The binding site on this Smr domain-containing protein poses a problem of mixed chemistry. Acidic and basic side chains sit close together around a strand that offers a tryptophan and open backbone groups, so a charge that suits one target residue can repel its neighbour.

Target sequence: MPRRVRRLSVDLHGHDVITALELAIVRVAEAQRNGYEEIELLHGAVDVEEPVEEGRGRIKWELRRMARGGRFNQWIQPDRTWEKAGSLVLHLRPNSQPRPQGWSREPPHRHRR

Starting minibinder, 82 residues: SEEERSRLTPEQEKLYNKIRPVVENFLEKKRKAGLKGGVSFWDVQKIARELIKKSGIKVSAAQKDKIMKRLFPIYEAWKDAQ

Folding the sequences together gives this model.
């Protein structure tokens, strides 16, 4: 077995909360279909250690609520989820026949122009 | 540096050495009880966080991540064992 895990990193910083959560779901599904072993969702807010409903750290804590609530469960092994201070690491379900499909376009960081 | 911010002090290294066997014993008890499928790494993280809190030793967010990075392969090997 190789010493390095095949991991996709997705930077969610710079998106509004709704866009970030939608991108997270899409990227998790796409990474699983492409045969990645892990996906790391970068959300920052390292110092926000308590749940928040608004403001700084909202992406962090919404992602944790989604993962704990099973929103990713069809693509991941939920018992291997690792909550890091600045990211959420999800361990994807194995895919022995990955299908290299196109990746969804990442939305612009700002939706207002 | 970020590497220096995550470095464990000798006191924190001793704390990790107390945490690890508690985690290993918890996992072994669950295996013996036939409850392996009900244990997530989140349960391991929770035990480690509680022990850090009880110790009174200050541990930064980056240092907590380093402790969890050491615990994860222990959980993974345990979960994958027959």
């Amino acid at each position: 077995m190789p010493r390095r895990v095949r991991r996709l990193s997705v930077d969610l910083h710079g998106h509004d909360v709704i866009t970030a959560l939608e991108l997270a779901i899409v990227r998790v599904a796409e990474a699983q279909r492409n045969g990645y072993e892990e996906i790391e969702l970068l959300h920052g807010a390292v110092d926000v250690e308590e749940p928040v409903e608004e403001g700084r750290g909202r992406i962090k804590w919404e992602l944790r609520r989604m993962a704990r609530g099973g929103r990713f469960n069809q693509w991941i092994q939920p018992d291997r989820t690792w909550e890091k201070a600045g990211s959420l690491v999800l361990h994807l379900r194995p895919n022995s026949q990955p299908r290299p499909q196109g990746w969804s376009r990442e939305p612009p960081h700002r939706h207002r122009r | 540096s970020e590497e220096e911010r995550s470095r464990l002090t000798p006191e924190q290294e001793k704390l990790y050495n107390k945490i690890r066997p508690v985690v290993e014993n918890f996992l072994e008890k669950k295996r013996k009880a036939g409850l392996k499928g009900g244990v997530s790494f989140w349960d391991v993280q929770k035990i480690a966080r509680e022990l850090i809190k009880k110790s009174g030793i200050k541990v930064s967010a980056a240092q907590k991540d380093k402790i969890m990075k050491r615990l994860f392969p222990i959980y993974e090997a345990w979960k994958d064992a027959q």

All structures and outcomes here come from computation, and none has been measured. The binder meets the site mainly through helices 3 and 4. Each step makes one substitution in the running best, at first the starting design, and is compared with it.

## Step 1: R49->P

R49->P, in helix 3, scores below the start. The arginine lies near the like charge of target R64, while proline makes no lasting contact. Any relief from repulsion is probably outweighed by proline's disruption of the helix, and R49 stays.

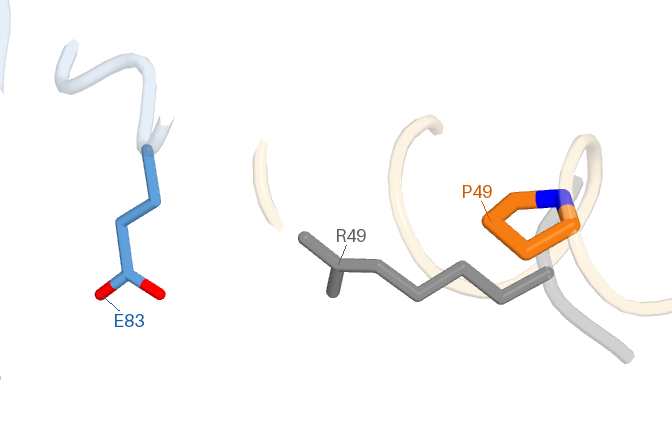
R49->P near target E83, with the old side chain in gray, the new one in orange and the target in blue. Each close-up shows one of several predicted models, with close polar atoms joined by dashes; the text counts only contacts that most of the models share.

## Step 2: F72->K

With F72->K, in helix 4, predicted affinity rises sharply. Phenylalanine rests against target R80, whereas lysine hydrogen-bonds to that residue's backbone and lies against target W82. Its polar tip and hydrocarbon stem seem to suit both neighbours. This variant becomes the running best.

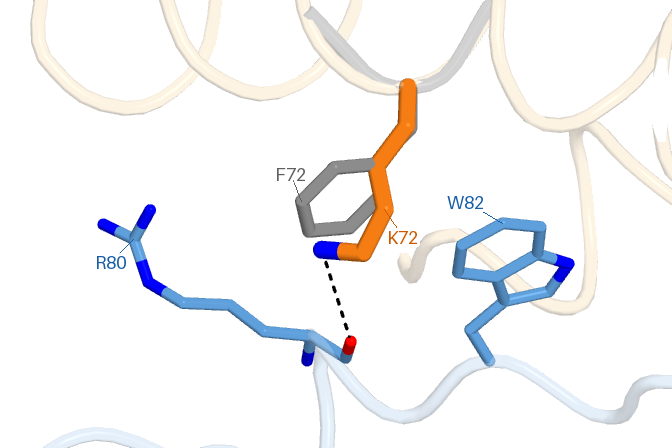
F72->K with target R80 and W82.

## Step 3: K72->P

K72->P is a large predicted loss. Proline still touches target W82 but cannot donate the hydrogen bond to the target R80 backbone, and binder M68 loses contact with W82. Proline may also distort helix 4, and the lysine is kept.

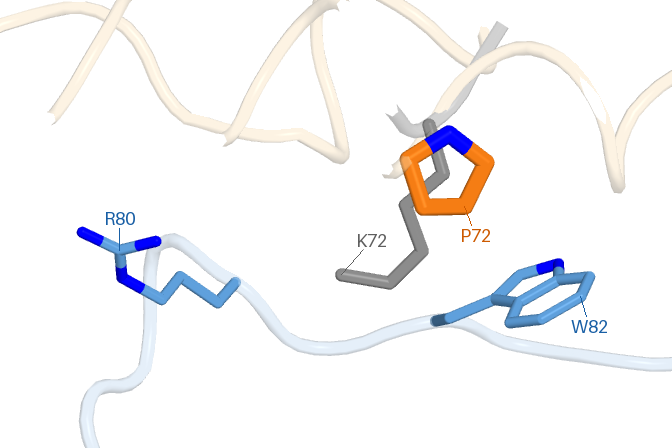
K72->P beside target R80 and W82.

## Step 4: S40->K

S40->K, in the loop before helix 3, leaves predicted affinity about level. Lysine sits against target D79 as serine does, adding no new interaction. It is not carried forward.

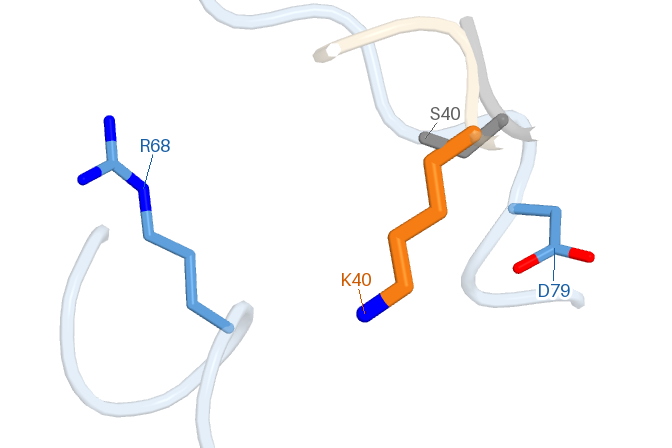
S40->K with target R68 and D79.

## Step 5: F41->D

F41->D, in helix 3, ranks far worse. Phenylalanine leans on target W82 while its backbone hydrogen-bonds to that of target D79. With aspartate, the binder cannot be placed reliably, so there are no new contacts to read. Replacing a hydrophobic ring with a charge plausibly removes an anchor.

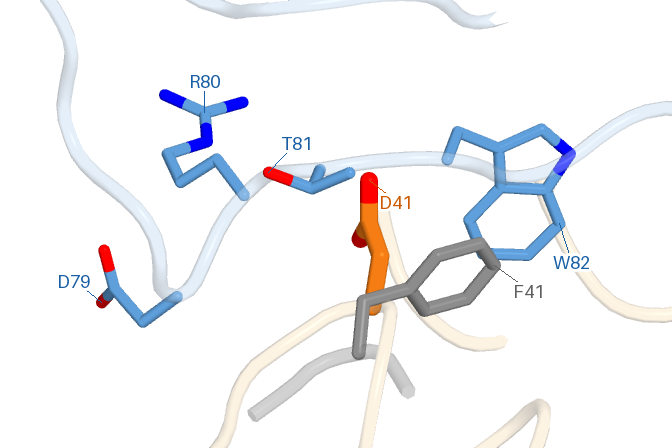
F41->D with target D79, R80, T81 and W82.

## Step 6: K69->V

Predicted affinity falls with K69->V, in helix 4. Both side chains touch target W82, and binder K79 gains contact with target R80, so the contacts do not explain the loss. Valine's poorer fit to helices may contribute.

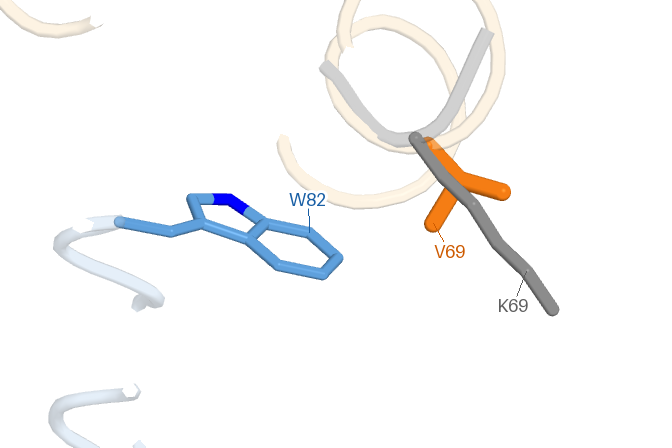
K69->V next to target W82.

## Step 7: E76->Q

E76->Q, in helix 4, is predicted to be harmful. Glutamate lies against target R80 and forms a salt bridge with it, while glutamine only grazes target R80 and H91. The side chains are similar in size, which points to the charge as what matters.

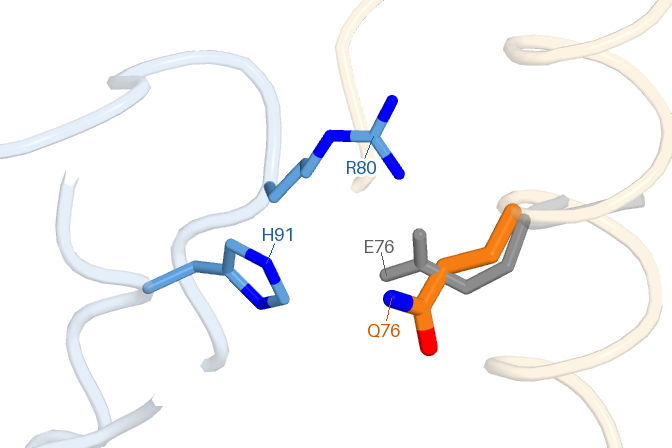
E76->Q with target R80 and H91.

## Step 8: Q45->I

Q45->I, in helix 3, scores far below the running best. The glutamine amide hydrogen-bonds to the backbone of target E83. Isoleucine has no polar side-chain group and merely brushes target W82, probably leaving that backbone without a partner.

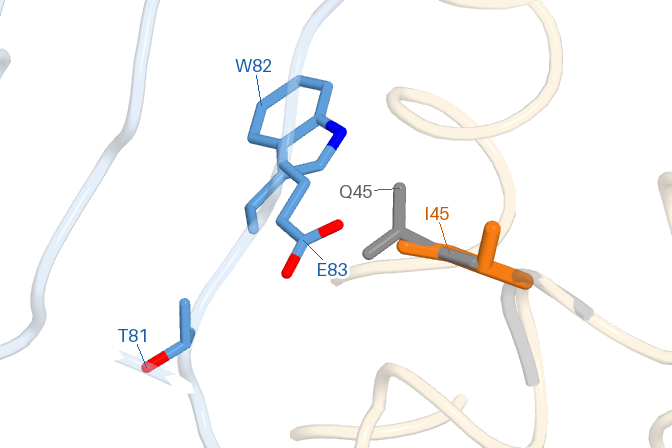
Q45->I alongside target T81, W82 and E83.

## Step 9: S40->V

The loop substitution S40->V ranks worse. Valine meets target D79 as serine does, and binder K79 also settles against it, so no lost contact accounts for the result. A branched, nonpolar side chain may be a poor neighbour for the carboxylate.

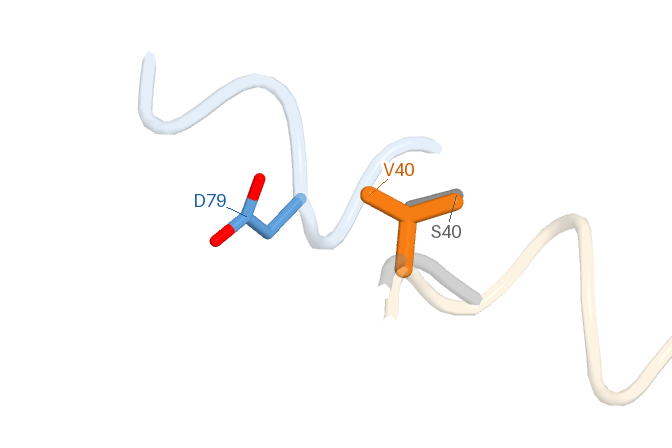
S40->V beside target D79.

## Step 10: D65->E

Predicted affinity falls steeply with D65->E, in helix 4. Glutamate keeps the contact with target K84 but loses the hydrogen bond to the target A85 backbone. Binder Q45 also loses its hydrogen bond to target E83, and binder K64 its salt bridge to target E49. The charge is unchanged, so the extra methylene probably pushes the interface out of alignment.

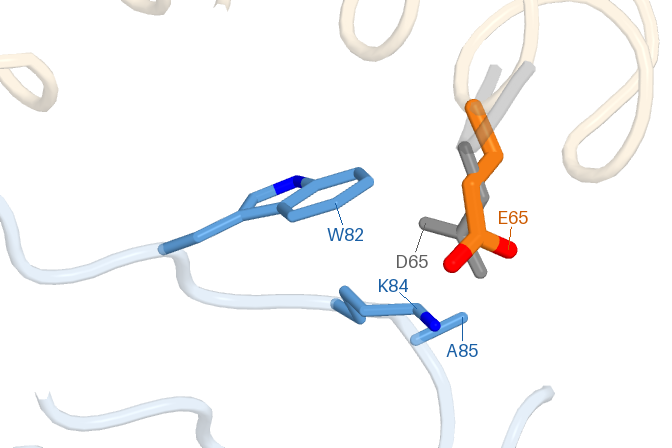
D65->E with target W82, K84 and A85.

## Step 11: D65->N

D65->N is predicted to be very harmful. Aspartate engages target K84 and the A85 backbone, but the asparagine variant yields no trustworthy bound arrangement. Together with step 10, this suggests that the position needs both the length and the charge of aspartate. The running best still carries only F72->K.

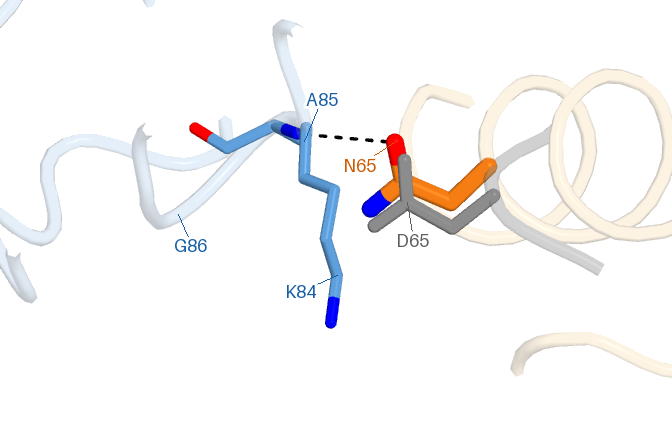
D65->N with target K84, A85 and G86.

## Step 12: K46->D

K46->D, in helix 3, brings a predicted gain. Lysine has no stable partner on the target, whereas aspartate forms a salt bridge with target R68. Binder W42 also gains contact with target A67 and T81. These additions appear to outweigh the renewed approach of binder R49 to the like charge of target R64. D46 joins K72 in the running best.

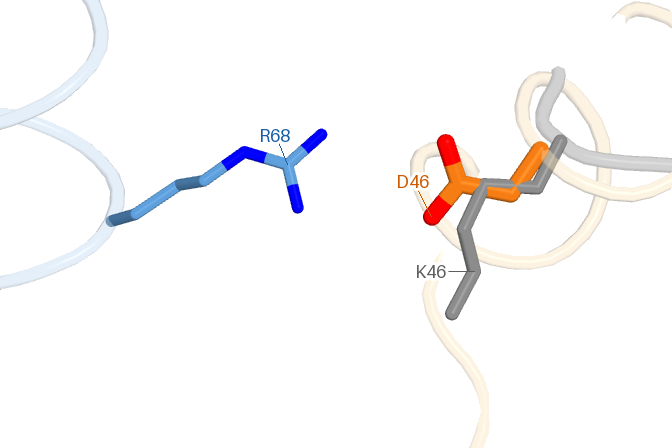
K46->D with target R68.

## Step 13: K64->R

K64->R, in helix 4, scores below the running best. Either side chain forms a salt bridge with target E49, so the contacts leave the difference unexplained. The lysine stays.

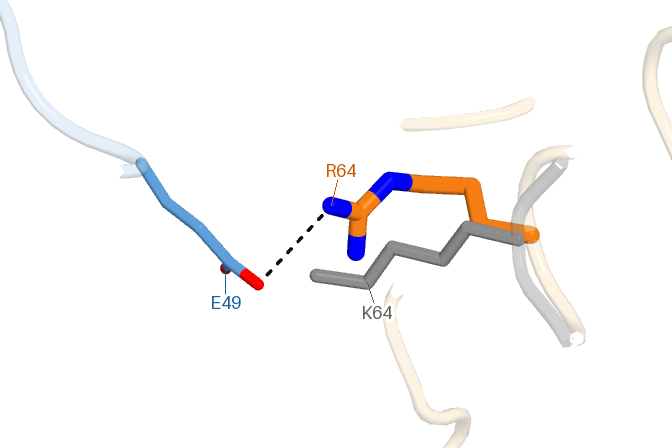
K64->R beside target E49.

## Step 14: V39->I

V39->I, in the loop before helix 3, is predicted to be harmless, with no gain. Both residues only skim target D79, so the added carbon seems to have little to act on. Valine is retained.

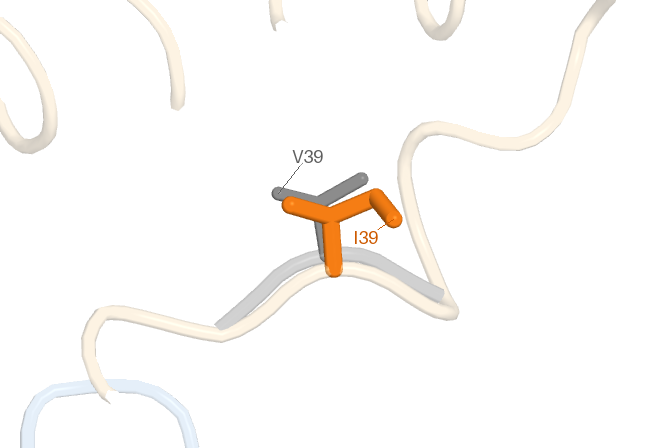
V39->I, with no target residue close enough to draw.

## Step 15: S40->K

S40->K, now made alongside D46, ranks better. Serine simply touches target D79, while lysine adds a salt bridge to it and reaches target P78. Binder R49 gains a hydrogen bond to the target E83 backbone, and binder K53 pairs with target E50. In exchange, binder W42 lets go of target E83, binder M68 leaves target W82, and binder D46 nears the like charge of E83.

The same substitution is neutral in step 4, and only K46->D separates the backgrounds. D46 may therefore seat helix 3 in a way that lets the lysine engage. K40 is carried forward.

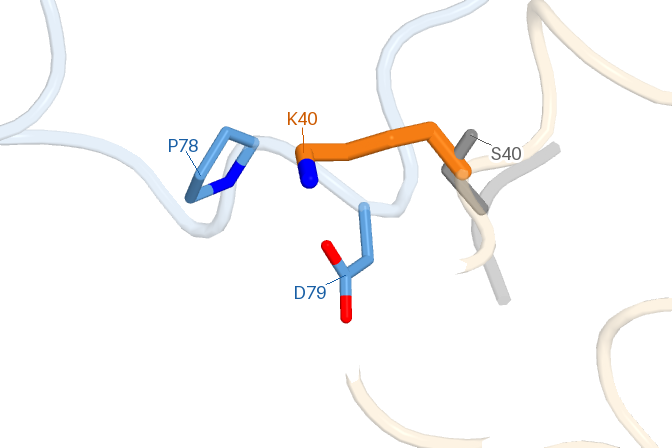
S40->K with target P78 and D79.

## Step 16: K64->R

With K40 in place, K64->R scores about level with the running best. Arginine keeps the salt bridge to target E49 and also rests against that residue, while binder A61 meets target V46. These contacts may offset the cost seen in step 13, but the substitution is not kept.

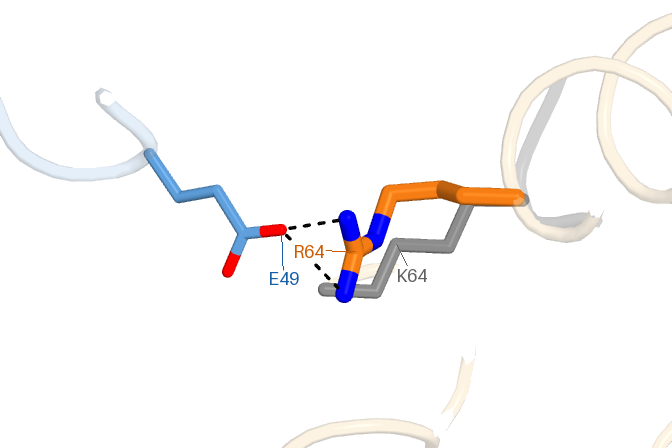
K64->R with target E49.

## Step 17: K79->I

K79->I, in helix 4, leaves predicted affinity essentially unchanged. Lysine contacts target D79 through a salt bridge, whereas isoleucine hardly reaches target D79 or R80. The bridge may be dispensable because binder K40 also pairs with D79. The running best keeps K79.

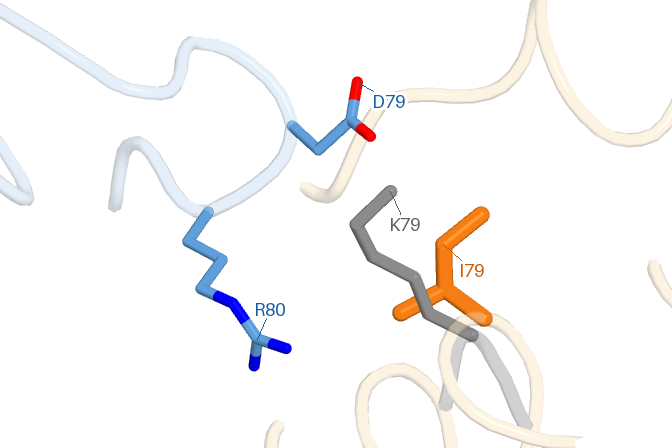
K79->I near target D79 and R80.

## The overall best

The best design combines F72->K, K46->D and S40->K. It ranks far better than the start, and its interface is predicted with confidence.

Final sequence: SEEERSRLTPEQEKLYNKIRPVVENFLEKKRKAGLKGGVKFWDVQDIARELIKKSGIKVSAAQKDKIMKRLKPIYEAWKDAQ

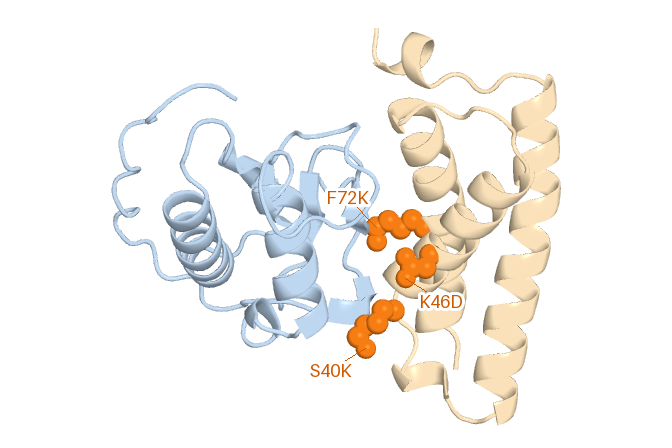
The whole final complex, with the target in pale blue, the binder in pale orange and the side chains that differ from the start as orange spheres.

## What this target wants from a binder

The predictions favor a binder that hydrogen-bonds to the target backbone from D79 to A85 while surrounding target W82. The positions with the largest effects call for a hydrophobic ring at binder 41, glutamine at 45 for the target E83 backbone, aspartate specifically at 65 for target K84 and A85, and lysine at 72 for target R80 and W82.

Around this core, they favor matched charges: acids at binder 46 and 76 facing target R68 and R80, and lysine at binder 40 facing target D79, which helps only once D46 is present. Lysine at binder 64, opposite target E49, does at least as well as arginine. Binder positions 39 and 79 tolerate isoleucine.

The predictions disfavor proline within the interface helices, valine at binder 40 or 69, isoleucine at 45, an acid at 41, loss of the charge at 65 or 76, and even one extra methylene at 65.